The target is a response regulator transcription factor from Micromonosporaceae, possibly just one domain of the protein. Its site is a largely helical surface, bordered by loops, that mixes hydrophobic and charged side chains.

Target sequence: MLTALQHEIVRMLARGASDRHIAHRLGLGLRTVQRHVSTIMQLLRVQSRFEAGVAVTRAGLLEELDAGARRSTDPTPDRPGGSGATT

The binder is a nanobody, numbered sequentially along its chain.

Starting sequence: QVQLVETGGGLVQTGGSLRLSCKASGRDTIIGVMGWFRQAPGKERDFVAKINYLLETTTYADSVKGRFTISRDNASNMVYLLMNNLKPEDTAVYYCAARSLLSLVLGGIGRYDYWGQGTQVTVSS

A model of the two together, with the target as the first chain:
Amino acid sequence: MLTALQHEIVRMLARGASDRHIAHRLGLGLRTVQRHVSTIMQLLRVQSRFEAGVAVTRAGLLEELDAGARRSTDPTPDRPGGSGATT
Amino acid sequence: QVQLVETGGGLVQTGGSLRLSCKASGRDTIIGVMGWFRQAPGKERDFVAKINYLLETTTYADSVKGRFTISRDNASNMVYLLMNNLKPEDTAVYYCAARSLLSLVLGGIGRYDYWGQGTQVTVSS
Repeated sequence: MLTALQHEIVRMLARGASDRHIAHRLGLGLRTVQRHVSTIMQLLRVQSRFEAGVAVTRAGLLEELDAGARRSTDPTPDRPGGSGATT
Repeated sequence: QVQLVETGGGLVQTGGSLRLSCKASGRDTIIGVMGWFRQAPGKERDFVAKINYLLETTTYADSVKGRFTISRDNASNMVYLLMNNLKPEDTAVYYCAARSLLSLVLGGIGRYDYWGQGTQVTVSS
């Protein structure tokens, strides 16, 4: 699960911060940051920090422009309030 | 994969307040957006509020702006909806929803990946 710490790392990565800068800013060991960055890049399915930064920045801005759509294009869930995949 | 569980619903008088909670659990997933939706009987599901974790912004539907506040617990995957000055038209089942970071990167606008089962809020006259 992504924590507030991981969100901060994602945002700093998107701004092009190095692992050393992230470690210094957040008071973490360099290896700890490297592990988090590796996990983030795997989850994003990106191959470089530049690609990660572009992907995160684009996704954040597009979501902000979405007015919080009053209706989903997805079908109503099969059960009331049930958790499940939506497409 | 993520499970979302809402709590805190109930019956309240007009003008009253409630705080809803949403606990996210699961692993191998980064949540990028958490939101609240509501559905009154016979109506379509409507957006209420969201947190965009990538930009650290909040967004509210016009009908709840100034009355409702969405917030997160920095130490956990808890999200809250504080509802003040409640009105009968706020009566609905409230759902917590989430978009993964990956879905945001790959997917289309307006689609939420995970939904809770909902909690009933009833505002009496």

All structures and binding outcomes here come from prediction rather than experiment. Each trial makes substitutions in the binder and is compared with the reference, the best design so far.

## Trial 1: position 30

Problem: What does I30D, in CDR1, do to the starting design?

Solution: It is predicted to be severely damaging, and no reliable complex emerges. I30 rests against target L2 and L43, so aspartate probably puts a charge where a hydrocarbon is needed.

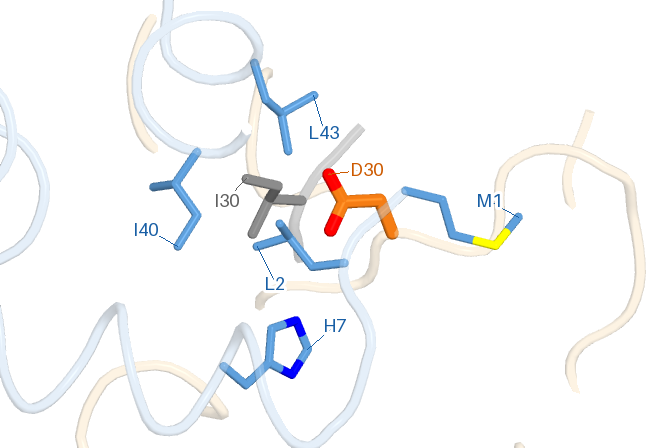
I30D near target L2, I40 and L43, with the old side chain gray, the new one orange and target residues blue. These views use one predicted model apiece and draw its polar contacts as dashes; the text counts only contacts that most of the models share.

## Trial 2: positions 101 and 113

Problem: How does L101P+D113S, in CDR3, fare?

Solution: Predicted binding is greatly reduced, with no dependable pose. L101 lies against target V10 and L44, while D113 has no consistent partner. Proline could both shrink that hydrophobic contact and distort the loop, though its effect is not isolated.

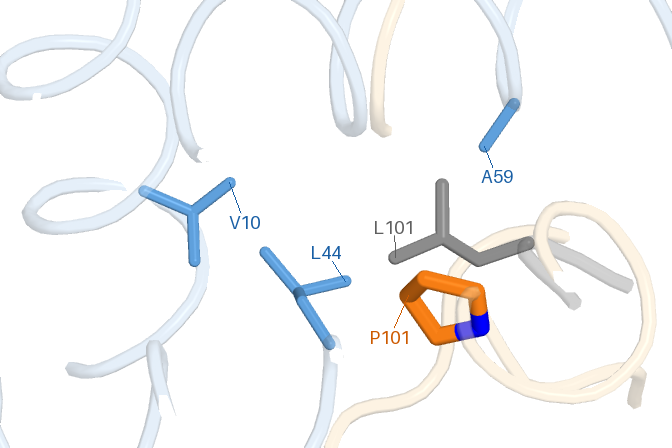
L101P beside target V10, L44 and A59.

## Trial 3: positions 101 and 113

Problem: What happens with L101V+D113Y?

Solution: The pair is predicted to be deleterious. The shorter V101 keeps target L44 but loses V10, and Y113 only grazes the target. Binder V105 also leaves target L44, so a looser hydrophobic cluster may be responsible.

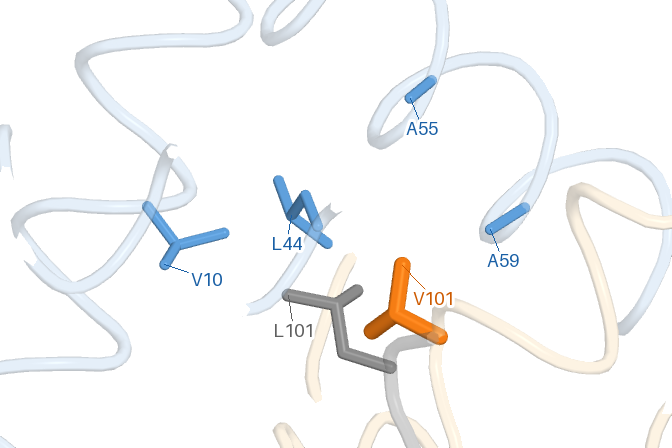
L101V with target V10, L44, A55 and A59.

## Trial 4: positions 27, 30 and 102

Problem: What follows from R27I+I30M+L102W, spanning CDR1 and CDR3?

Solution: The calculation strongly disfavors it and finds no convincing pose. R27 is peripheral, but I30 contacts target L2 and L43, and L102 contacts target L44 and R45. Reshaping both contacts may spoil the fit despite preserving their hydrophobicity.

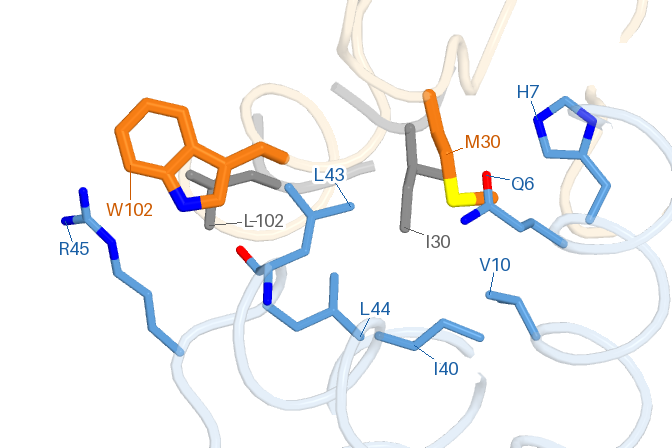
I30M and L102W around target I40, L43, L44 and R45.

## Trial 5: positions 56 and 57

Problem: How does E56R+T57S, in CDR2, affect the design?

Solution: It is predicted to be neutral. E56 pairs with target R11 while lying near the like-charged E8; R56 reverses this, plausibly an even trade. S57 loses threonine's packing on target E64 but keeps the hydrogen bond.

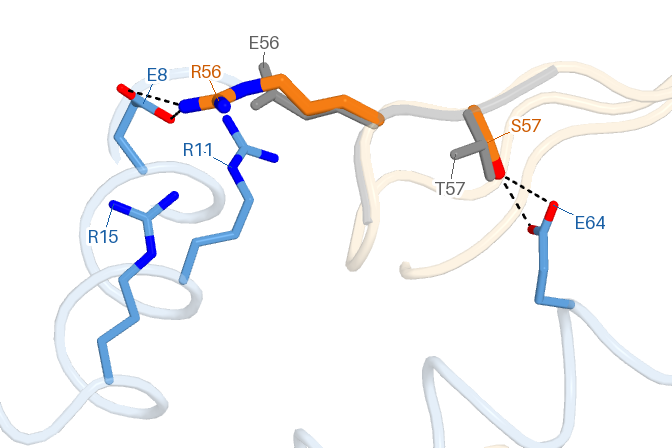
E56R and T57S with target E8, R11 and E64.

## Trial 6: position 55

Problem: What is the effect of L55R in CDR2?

Solution: It is predicted to boost binding, and becomes the reference. Like leucine, arginine lies along target G60 and L61, but it adds a salt bridge to E64. This combination seems to outweigh lost hydrogen bonds from binder N52 and T57 to target E64, and a lost framework salt bridge.

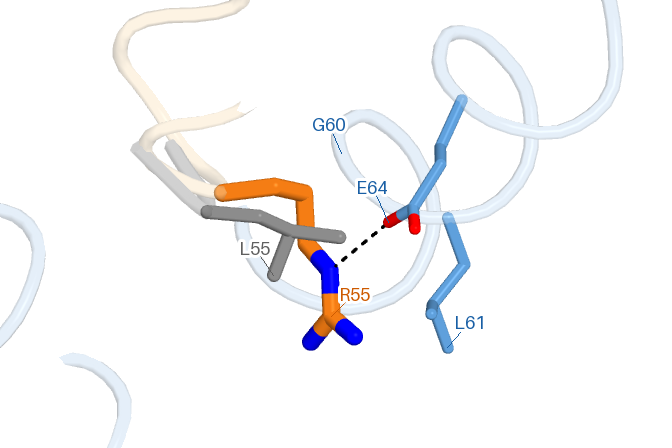
L55R beside target G60, L61 and E64.

## Trial 7: positions 101 and 104

Problem: How does the new reference respond to L101Q+L104W in CDR3?

Solution: The pair is predicted to be highly deleterious, leaving no credible pose. Glutamine brings a polar amide to the spot facing target V10 and L44, while tryptophan adds bulk beside target E63. Either could be responsible.

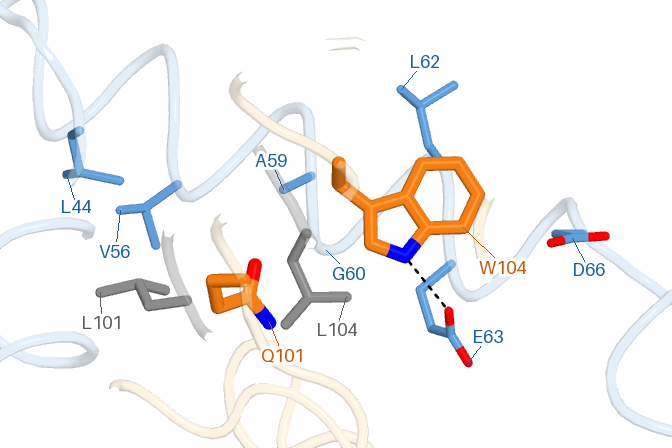
L101Q and L104W near target L44, A59, E63 and D66.

## Trial 8: positions 29 and 54

Problem: What comes of T29G+L54V, in CDR1 and CDR2?

Solution: Predicted binding is sharply reduced. V54 retains target V56 and G60 but no longer reaches A59. Position 29 hardly meets the target before or after, although glycine may loosen CDR1. The small contact changes do not fully explain the drop.

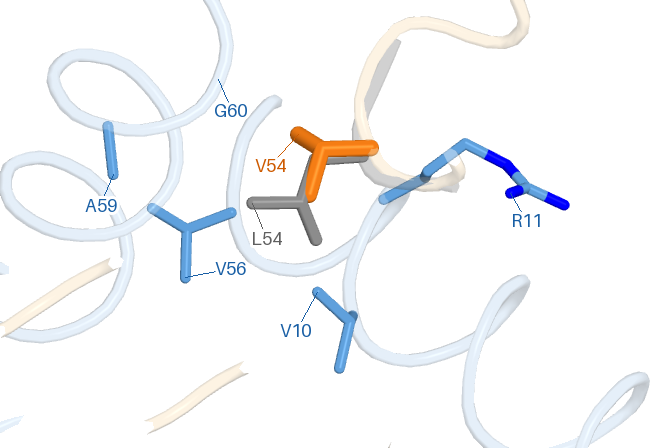
L54V with target V56, A59 and G60.

## Trial 9: positions 53 and 104

Problem: How does Y53F+L104R, in CDR2 and CDR3, compare?

Solution: It is favored by the calculation and is carried forward. F53 preserves tyrosine's packing on target H7 and backbone hydrogen bond to R11. Where L104 simply lay against target E63, R104 forms salt bridges with E63 and D66 and packs against A59 and L62. The pose moves, restoring the hydrogen bonds from binder N52 and T57 to target E64. Charge matching is the likeliest explanation, though the substitutions are not separated.

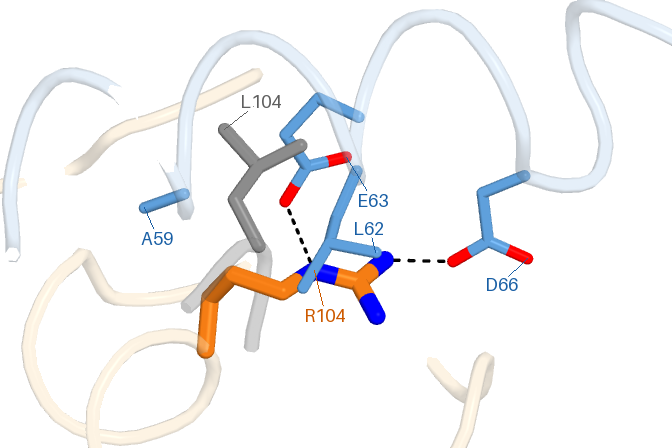
L104R among target A59, L62, E63 and D66.

## Trial 10: position 101

Problem: What does L101Y do in CDR3?

Solution: It is predicted to be tolerated, and the reference stays. Tyrosine keeps leucine's contact with target L44, hydrogen-bonds to its backbone and reaches A55 and A59. Binder L102 loses target L44, perhaps cancelling the gain.

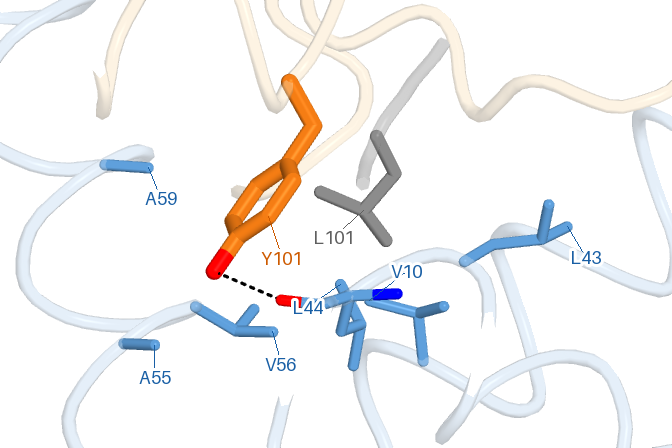
L101Y near target L44, A55 and A59.

## Trial 11: position 30

Problem: What happens with the isomer swap I30L?

Solution: It is predicted to diminish binding greatly. I30 now sits against target I40 and L43; leucine instead meets L2, L43 and L44. The pose shifts, and binder R99 and L102 lose contacts. Isoleucine's branching near the backbone apparently matters, beyond its hydrophobicity.

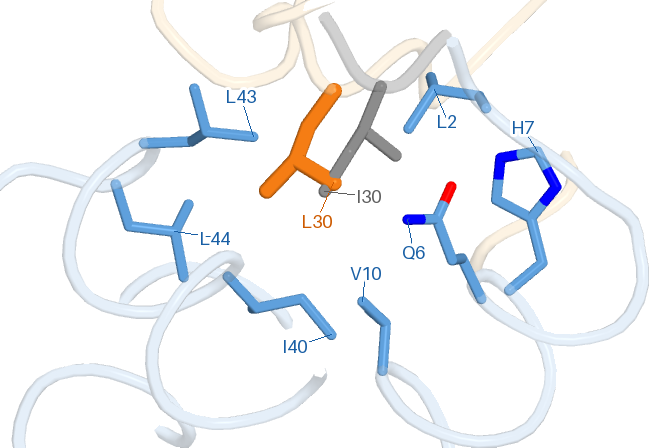
I30L with target L2, I40, L43 and L44.

## Trial 12: position 29

Problem: How does T29V, in CDR1, fare alone?

Solution: Predicted binding is essentially unchanged, so it is not kept. Both similarly shaped residues only brush target M1 and L43, with valine also skimming L2 and Q6. The hydroxyl seems dispensable.

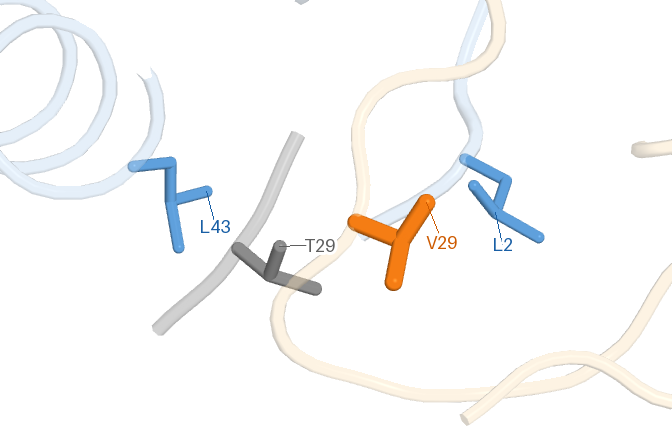
T29V beside target L2 and L43.

## Trial 13: position 110

Problem: What is the effect of G110V in CDR3?

Solution: It is predicted to be neutral and is not adopted. Glycine scarcely reaches target D66, and valine has no lasting contact, suggesting a position outside the core interface.

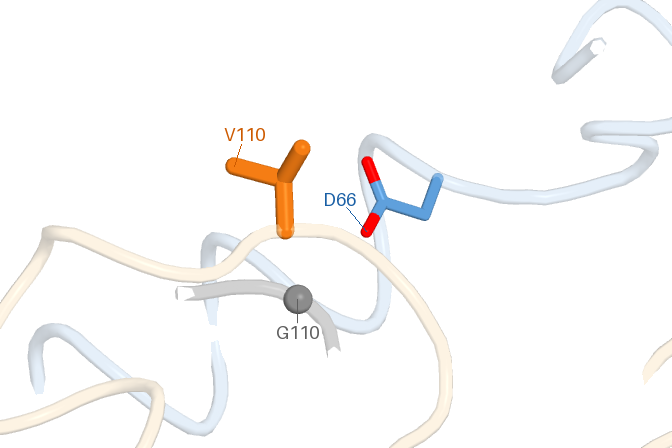
G110V near target D66.

## Trial 14: positions 56 and 104

Problem: What follows from E56G+R104I, in CDR2 and CDR3?

Solution: It is predicted to be very damaging. G56 gives up the salt bridge and packing with target R11. I104 keeps target A59 but loses L62 and the salt bridges to E63 and D66. Removing charge pairs in two places probably explains the result.

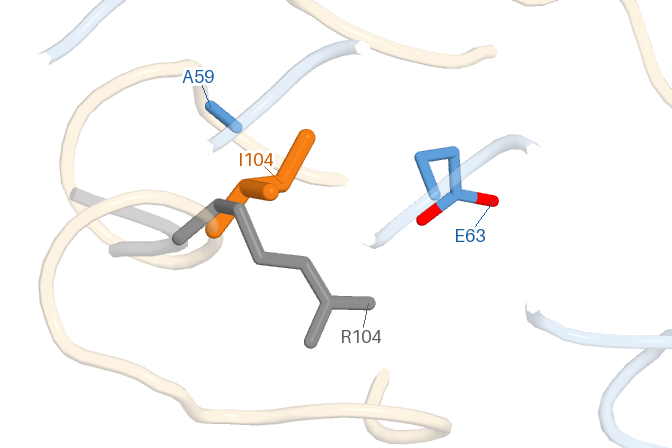
R104I near target A59 and E63, with the old binder laid onto the new pose.

## Trial 15: positions 27, 28 and 57

Problem: How does R27E+D28T+T57V, across CDR1 and CDR2, compare?

Solution: The calculation heavily disfavors it, yielding no trustworthy pose. Valine cannot make the hydrogen bond from T57 to target E64. R27 and D28 only skim target M1, but changing them could disturb CDR1, so the cause remains open.

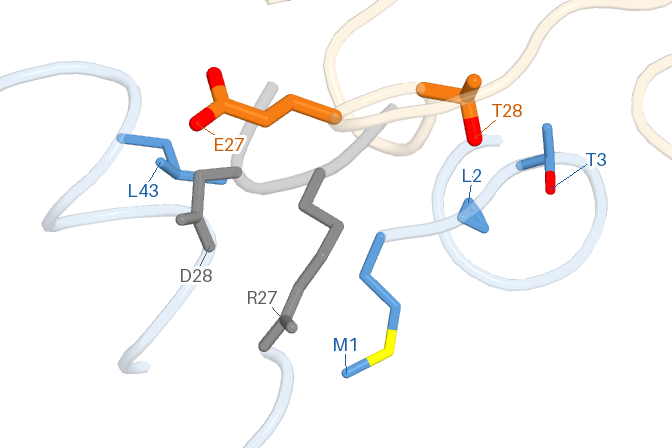
R27E and D28T near target M1, L2 and L43, with the variant laid onto the earlier design's pose.

## Trial 16: positions 29 and 105

Problem: What does T29V+V105G, in CDR1 and CDR3, do?

Solution: Predicted binding is much reduced. V29 stays peripheral, and T29V alone is predicted to be neutral, which implicates V105G. Glycine loses valine's packing on target A55, the pose moves, and binder R104 leaves target A59. The valine likely anchors this part of CDR3.

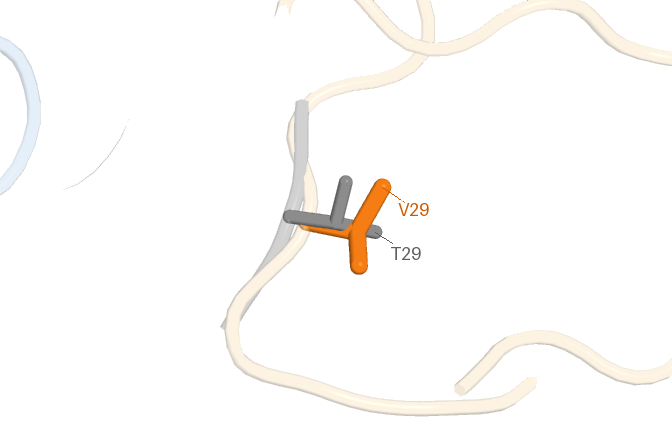
T29V with the old binder laid onto the new pose and no target residue close enough to draw.

## Trial 17: positions 30 and 102

Problem: What comes of I30L+L102Y, in CDR1 and CDR3?

Solution: It is predicted to be deleterious. L30 trades target I40 and L43 for Q6. Y102 keeps leucine's packing on target L44 and R45 and adds a hydrogen bond to R45. The setback is milder than with I30L alone, so tyrosine may partly compensate.

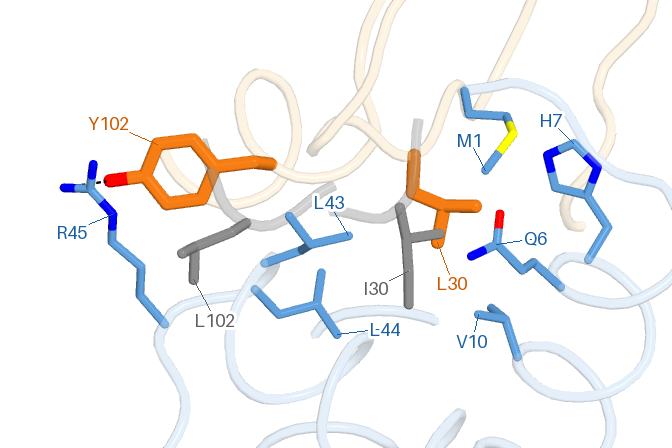
I30L and L102Y around target Q6, L43, L44 and R45.

## Trial 18: position 55

Problem: How does R55K, in CDR2, affect the design?

Solution: It is predicted to diminish binding. Arginine lies across target G60, L61 and E64, whereas lysine merely grazes E64. The pose shifts, and binder K50 and N52 lose hydrogen bonds to the backbones of target E63 and G60, respectively. Positive charge alone seems insufficient without arginine's reach and flat tip.

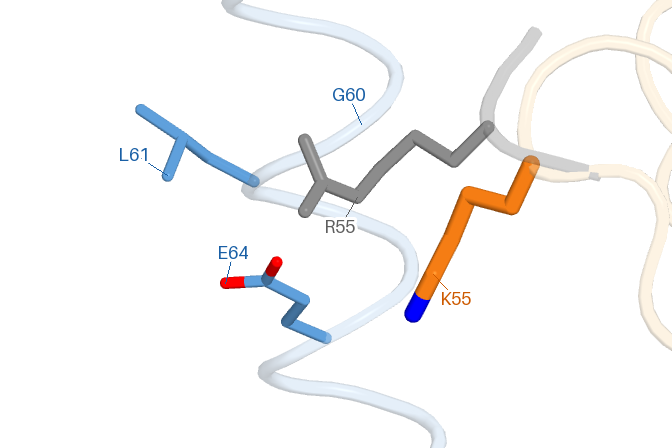
R55K beside target G60, L61 and E64.

## Trial 19: positions 29, 31 and 105

Problem: What happens with T29V+I31M+V105I, in CDR1 and CDR3?

Solution: It is predicted to be advantageous and becomes the reference. V29 gains a backbone hydrogen bond with target M1, and M31 preserves isoleucine's backbone hydrogen bond to target H7. I105 keeps target A55 and extends to L44, while binder F53 gains target L2. Fuller hydrophobic packing is a plausible reason, but no single substitution can be credited.

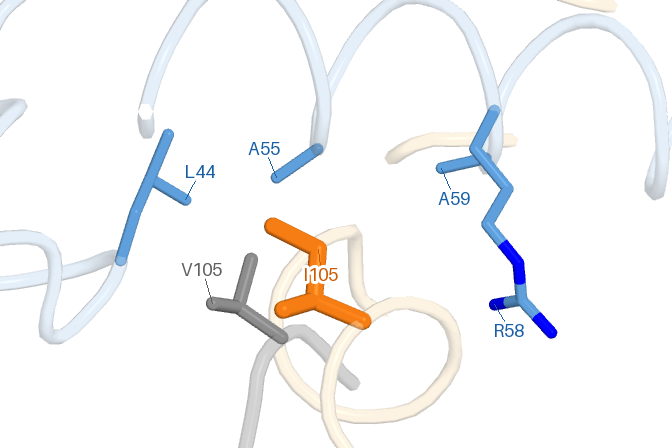
V105I with target L44, A55, R58 and A59.

## What this target wants

The best design carries T29V+I31M+Y53F+L55R+L104R+V105I. Its modelled interface is confident, and its predicted binding is greatly improved over the start.

Final sequence: QVQLVETGGGLVQTGGSLRLSCKASGRDVIMGVMGWFRQAPGKERDFVAKINFLRETTTYADSVKGRFTISRDNASNMVYLLMNNLKPEDTAVYYCAARSLLSRILGGIGRYDYWGQGTQVTVSS

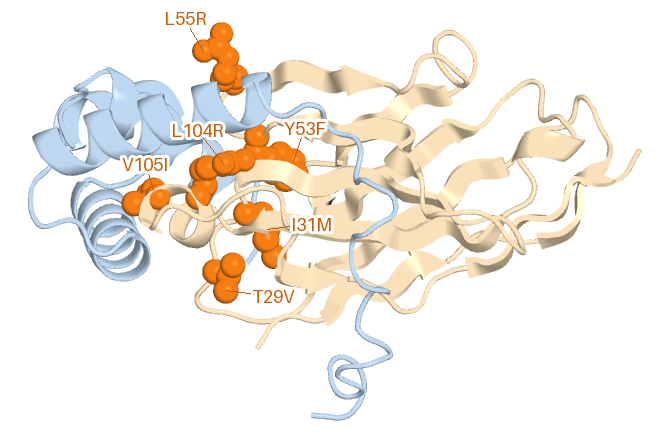
The final complex, with the target pale blue, the binder pale orange and side chains that differ from the start as orange spheres.

The predictions favor well-fitted hydrophobic side chains against target I40, L43, L44 and A55. On the binder, that means isoleucine at 30, leucine or tyrosine at 101, leucine at 102 and isoleucine or valine at 105. Nearby, the best design keeps L54 against target A59 and G60, and an aromatic ring at 53 against target H7.

Along the acidic stretch of target E63, E64 and D66, they favor arginine at binder 55 and 104, where it can both pack and pair charges. Binder K50, N52, T57 and R99 supply further polar contacts. Designs with either charge at 56, or with serine at 57, hold up, and 110 accepts valine.

The calculations argue against aspartate or leucine at 30, lysine at 55 and glycine at 105. On evidence from combined substitutions only, they also discourage shortening 54, putting proline, valine or glutamine at 101, and removing the charges at 56 and 104 or the hydroxyl at 57.